User: The target is endopeptidase La from Enterobacteriaceae: MDGDSASMAELCALISALANVPINQSIAITGSVDQFGRVQPVGGLNEKIEGFFTICQQRGLTGKQGVIIPAANVRHLSLSHELRQAVAENQFAIWAIDDITEALPMLTQLMWDGEGQTLRQTIQERIAQATQQETRHRFPWPLRWLGGTSSN

The starting binder is a nanobody: QVQLQESGGGLVQAGGSLRLSCAASGTDARDNRTGWYRQAPGKEREFVAAITYFGTTKYADSVKGRFTISRDNAKNTVYLQMNSLKPEDTAVYYCAVKPLRILEEYLYEYWGQGTQVTVSS

This is the structural model for those sequences.
Amino acid sequence: MDGDSASMAELCALISALANVPINQSIAITGSVDQFGRVQPVGGLNEKIEGFFTICQQRGLTGKQGVIIPAANVRHLSLSHELRQAVAENQFAIWAIDDITEALPMLTQLMWDGEGQTLRQTIQERIAQATQQETRHRFPWPLRWLGGTSSN
Amino acid sequence: QVQLQESGGGLVQAGGSLRLSCAASGTDARDNRTGWYRQAPGKEREFVAAITYFGTTKYADSVKGRFTISRDNAKNTVYLQMNSLKPEDTAVYYCAVKPLRILEEYLYEYWGQGTQVTVSS
Repeated sequence: MDGDSASMAELCALISALANVPINQSIAITGSVDQFGRVQPVGGLNEKIEGFFTICQQRGLTGKQGVIIPAANVRHLSLSHELRQAVAENQFAIWAIDDITEALPMLTQLMWDGEGQTLRQTIQERIAQATQQETRHRFPWPLRWLGGTSSN
Repeated sequence: QVQLQESGGGLVQAGGSLRLSCAASGTDARDNRTGWYRQAPGKEREFVAAITYFGTTKYADSVKGRFTISRDNAKNTVYLQMNSLKPEDTAVYYCAVKPLRILEEYLYEYWGQGTQVTVSS
């Protein structure tokens, strides 16, 4: 963990709660993000992937299960033959991302931004509705992620 | 086998524009993240711009507002529109593809051969 980084899993859970949308339970995510949304590598990567794979095997491989990892960790992969075979047979997947917004469509079926109903719009609408019902002070939620003026 | 071919480089005066193209074969641009990197003489290769498979774009601070990355899925090609070019933009520009889904044969990133961009005063 590199200081000001946040867990991707925790961030996705927060986004899910704020938007009131479910997260795909067949997909695990590991890694962290910095204050700019950039995905950072983590230690213990292979153990985390193998652990989730074992759980999925016990439940039965569906072809829709997998792990999202930081792209910077791809060169650190050292996976069992059994897992690699499952990947080759499309029974299990590993996705490598550079930015947390790449994970959100896989986990929630909604894009962070763009055309149509997005996570950003959904969160903004729910915050506006809650503000109309409550008189408590509200902090701007991470402006960079909710609709800051400098988009990528 | 994934192969990338950059084109569209050349000589241009400061303030001018160029459009770089990265044509891919052996992969579908929709399934990859595609980025542009550049390397000036005596400097390390640096990030310029990227587009994800969902179409989300990212830019280096030095090029924000001047460069636009886009993708034409029918042509399996990613473009870098470079406007308001400066002498500091002079470099060899490289296209890179990183598969989102890791397959046994796609554990690597793939690079083009590079195209020279020269911006004169």

Where does it sit?

Model: Its CDR3 pairs backbone to backbone with a target strand at Ile94 and Ala96. CDR1 and CDR2 meet the target's acidic Asp98, Asp99 and Glu102, and CDR2 also covers Pro105 and Met111. Numbering is sequential along each chain, not by an antibody scheme. All structures and binding effects here are computed, not measured.

User: The first trial changes binder Thr56 to Gly and Arg101 to Leu. Thr56 grazes target Thr101, while Arg101 hydrogen-bonds to target Asn90 and lies against Ala93 and Trp95. How would this change engagement?

Model: It weakens predicted engagement, and no reliable pose emerges. Leucine cannot make arginine's hydrogen bond, but either edit could be responsible.

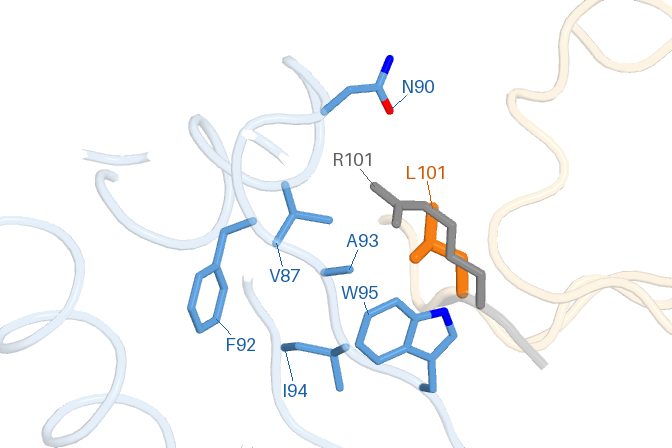
Arg101 to Leu near target Asn90, Ala93 and Trp95, with the old side chain gray, the new one orange and target residues blue. Here and below, any dashes link polar atoms that lie close in one sampled model; only those that persist from model to model count as bonds in the text.

User: Next is Arg33 to Pro. This CDR1 arginine forms a salt bridge with target Asp98, hydrogen-bonds to Ala96's backbone and touches Glu102. True or false: this variant and the start bind about equally?

Model: False; it is predicted to bind worse. Its placement is uncertain, but proline lacks the charge and hydrogen-bond donors that probably suit this acidic patch.

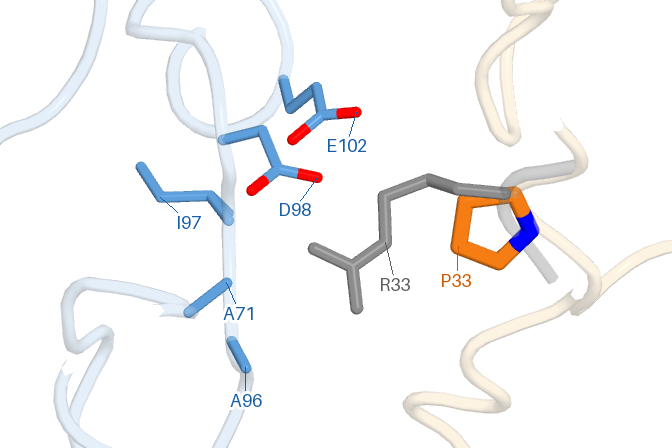
Arg33 to Pro, laid onto the earlier pose, near target Ala96, Asp98 and Glu102.

User: Does binding improve with that same Arg33 changed to Tyr, plus Thr57 to Leu at a CDR2 position with no stable contact?

Model: No, predicted binding declines, so the start remains the best design so far. There is no dependable pose, though losing the salt bridge is a plausible cause.

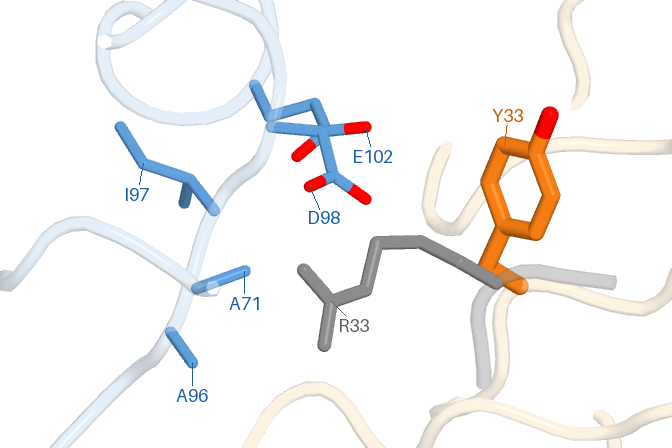
Arg33 to Tyr near target Ala96, Asp98 and Glu102.

User: How would Thr34 to Met in CDR1 and Tyr106 to Leu in CDR3 change engagement? Neither old residue touches the target consistently.

Model: They strengthen predicted engagement, and both carry forward. Met34 makes no lasting contact, and Leu106 only brushes target Val74. Elsewhere, binder Glu105 now meets target Arg84 and binder Leu107 meets target Val74 and Ala96, while binder Tyr53 loses its hydrogen bond to target Glu102's backbone. CDR3 may settle better, though neither edit can be credited alone.

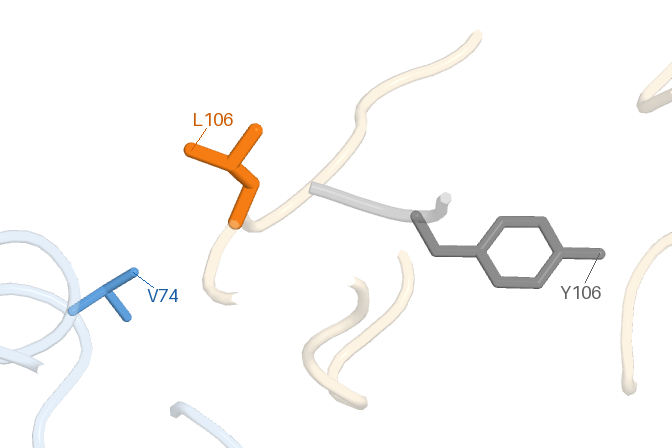
Tyr106 to Leu near target Val74, with the old binder laid onto the new pose.

User: Take Thr56 to Val, where the threonine now has no stable contact. True or false: it binds about as well as the best design so far?

Model: False; modelled binding is worse. Val56 reaches target Met111 and binder Arg101 rests against target Asn90, but binder Leu107 leaves target Ala96. The gains may not repay that loss.

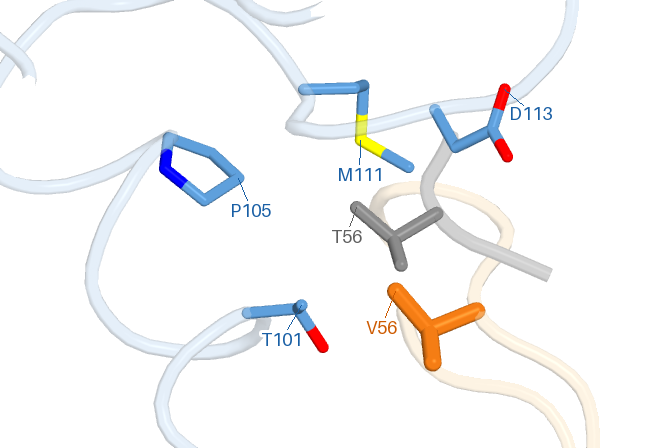
Thr56 to Val near target Thr101, Pro105 and Met111.

User: Do Arg33 to Phe and Phe54 to Tyr improve binding? Arg33 now bridges to both target Asp98 and Glu102, and Phe54, in CDR2, rests on target Pro105 and Met111.

Model: No, predicted binding falls sharply, with no trustworthy pose. Removing the charge or bringing a hydroxyl to a nonpolar patch could each hurt.

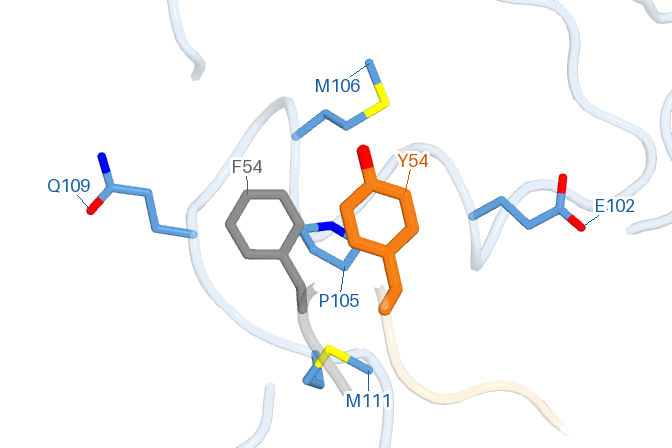
Phe54 to Tyr near target Pro105, Met106 and Met111.

User: How would Arg33 to Gly alone, at those same salt bridges, change engagement?

Model: It greatly weakens computed engagement. The binder cannot be placed reliably, probably because glycine offers the two carboxylates no partner.

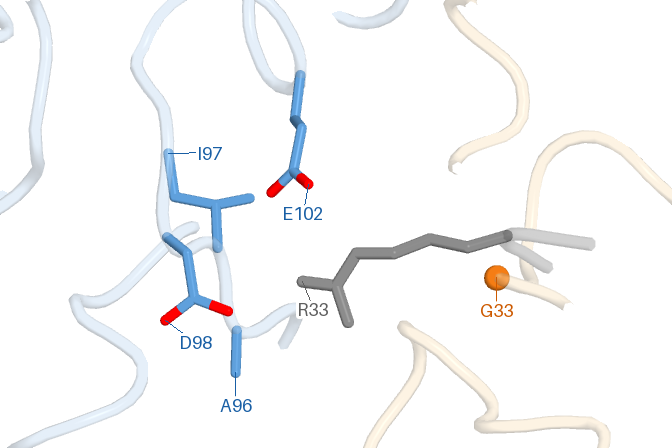
Arg33 to Gly near target Ala96, Asp98 and Glu102.

User: Now the salt-bridging Arg33 goes to Phe, and Ile102 to Tyr. Ile102, in CDR3, touches target Val74 and Ile94 and pairs with the latter's backbone. True or false: binding stays about equal?

Model: False; it is expected to be far worse, and the pose is unresolved. Tyrosine may crowd this aliphatic patch, but losing arginine could suffice.

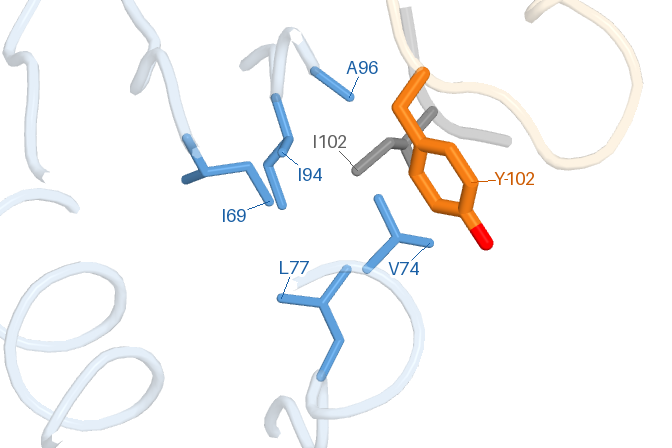
Ile102 to Tyr near target Val74, Leu77 and Ile94.

User: Asp31, in CDR1, hydrogen-bonds to target Trp95. Does Asp31 to Asn improve on the best design so far?

Model: No, predicted binding declines steeply. Asn31 holds no stable contact, and binder Glu105 loses target Leu77, Leu79 and Arg84. A carboxylate probably accepts the indole's hydrogen bond better than a neutral amide does.

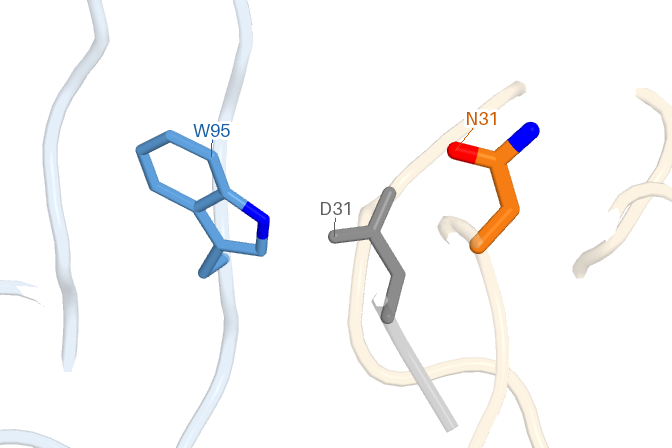
Asp31 to Asn near target Trp95.

User: How would Ile102 to Val, at the contact with target Val74 and Ile94, change engagement?

Model: It weakens modelled engagement greatly. Valine keeps those contacts and the backbone bond, and adds target Ala96. However, binder Glu105 loses target Leu77 and Leu79, and binder Leu107 loses target Ala96. The shorter side chain may seat the rest of CDR3 differently.

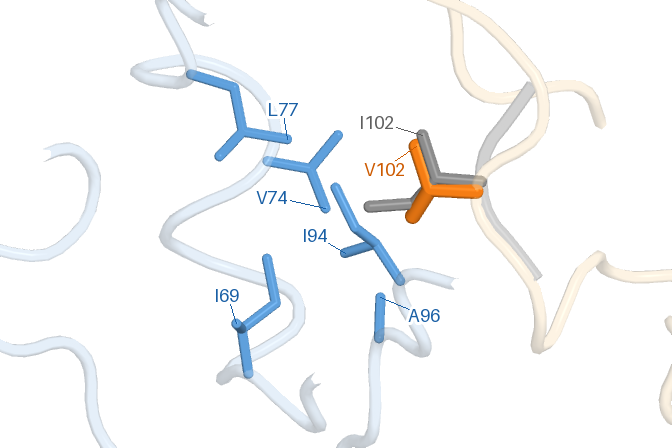
Ile102 to Val near target Val74, Ile94 and Ala96.

User: Consider Leu100 to Trp with Arg101 to Lys, both in CDR3. Leu100 pairs with target Ala96's backbone and touches Glu102. Arg101 hydrogen-bonds to target Asn90 and Phe92's backbone, lying over Ala93 and Trp95. True or false: binding is about equal?

Model: False; the prediction is far worse, without a credible pose. Tryptophan may be too bulky, or lysine may fail to reproduce arginine's hydrogen bonds.

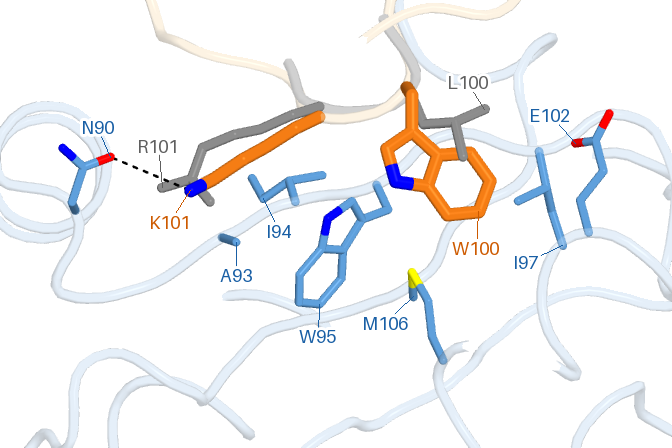
Leu100 to Trp and Arg101 to Lys near target Asn90, Trp95 and Glu102.

User: Does binding improve with Arg33 to Tyr and Gly55 to Ile? Arg33 holds the two target acids, and Gly55, in CDR2, skims target Met111.

Model: No, computed binding drops a long way, and the placement is unclear. That fits the other Arg33 replacements, so the effect of Ile55 is unknown.

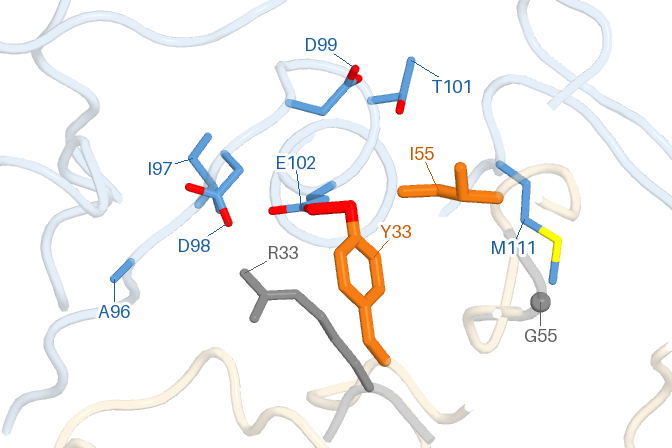
Arg33 to Tyr and Gly55 to Ile near target Asp98, Glu102 and Met111.

User: How would Arg33 to Met, again at the salt bridges to target Asp98 and Glu102, change engagement?

Model: It greatly weakens predicted engagement, leaving no reliable pose. Methionine is long and flexible but neutral, which suggests that reach cannot replace arginine's charge and hydrogen bonds.

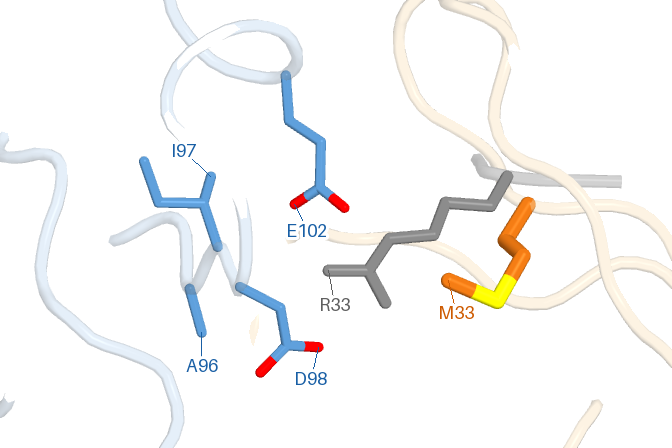
Arg33 to Met near target Ala96, Asp98 and Glu102.

User: Take Ala29 to Pro with Leu106 to Lys. Ala29, in CDR1, has no lasting contact, and Leu106 brushes target Val74. True or false: binding about matches the best design so far?

Model: False; predicted binding is better, and both edits are kept. Pro29 has no lasting contact either, and Lys106 still just brushes Val74. The pose shifts, and binder Leu100 gains target Trp95. Proline might stiffen CDR1 and lysine might suit an exposed spot, but their effects are not separated.

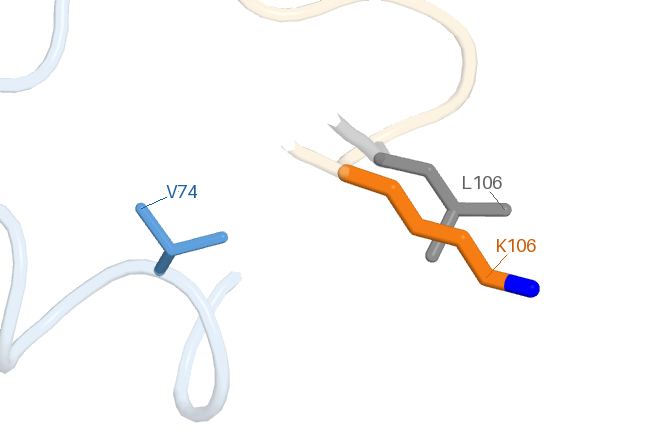
Leu106 to Lys near target Val74.

User: Pro99, in CDR3, has no consistent contact with the target. Does Pro99 to Asn improve binding?

Model: Yes, modelled binding improves, and the edit is kept. Asn99 makes no stable contact itself, but the binder repositions. Its Phe54 gains contact with target Met106, Gln109 and Met111, while its Asp31 and Leu100 stop resting against target Trp95 and its Tyr53 leaves target Pro105. Removing proline's backbone constraint may permit this adjustment.

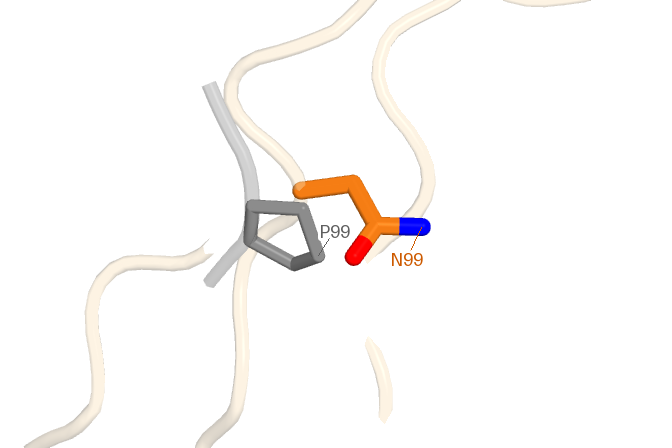
Pro99 to Asn, with no target residue near enough to be drawn.

User: Which design is best overall?

Model: The one carrying Ala29 to Pro, Thr34 to Met, Pro99 to Asn and Tyr106 to Lys. It has a confidently modelled interface and is predicted to bind far better than the start: QVQLQESGGGLVQAGGSLRLSCAASGTDPRDNRMGWYRQAPGKEREFVAAITYFGTTKYADSVKGRFTISRDNAKNTVYLQMNSLKPEDTAVYYCAVKNLRILEEKLYEYWGQGTQVTVSS

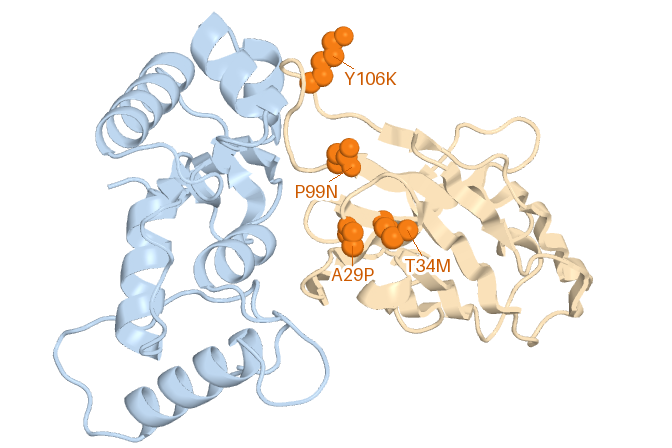
The final complex, with the target pale blue, the binder pale orange and side chains that differ from the start as orange spheres.

User: What does this target want from a binder?

Model: The predictions favor Arg33 against target Asp98 and Glu102, and a carboxylate at binder position 31 for target Trp95. In CDR3, they favor Leu100 and Ile102 pairing with the target strand, Arg101 reaching target Asn90, and the full isoleucine side chain against target Val74, Leu77 and Ile94. Binder Glu105 and Leu107 extend that surface, while binder Phe54 lays a nonpolar ring over target Pro105, Met106 and Met111.

They argue against neutral replacements for binder Arg33 or Asp31, and against valine at positions 56 or 102. Evidence for binder positions 54, 100 and 101 is less certain, since those edits come only in pairs. The predicted gains come from keeping the main contact residues and editing nearby loop positions that hardly touch the target.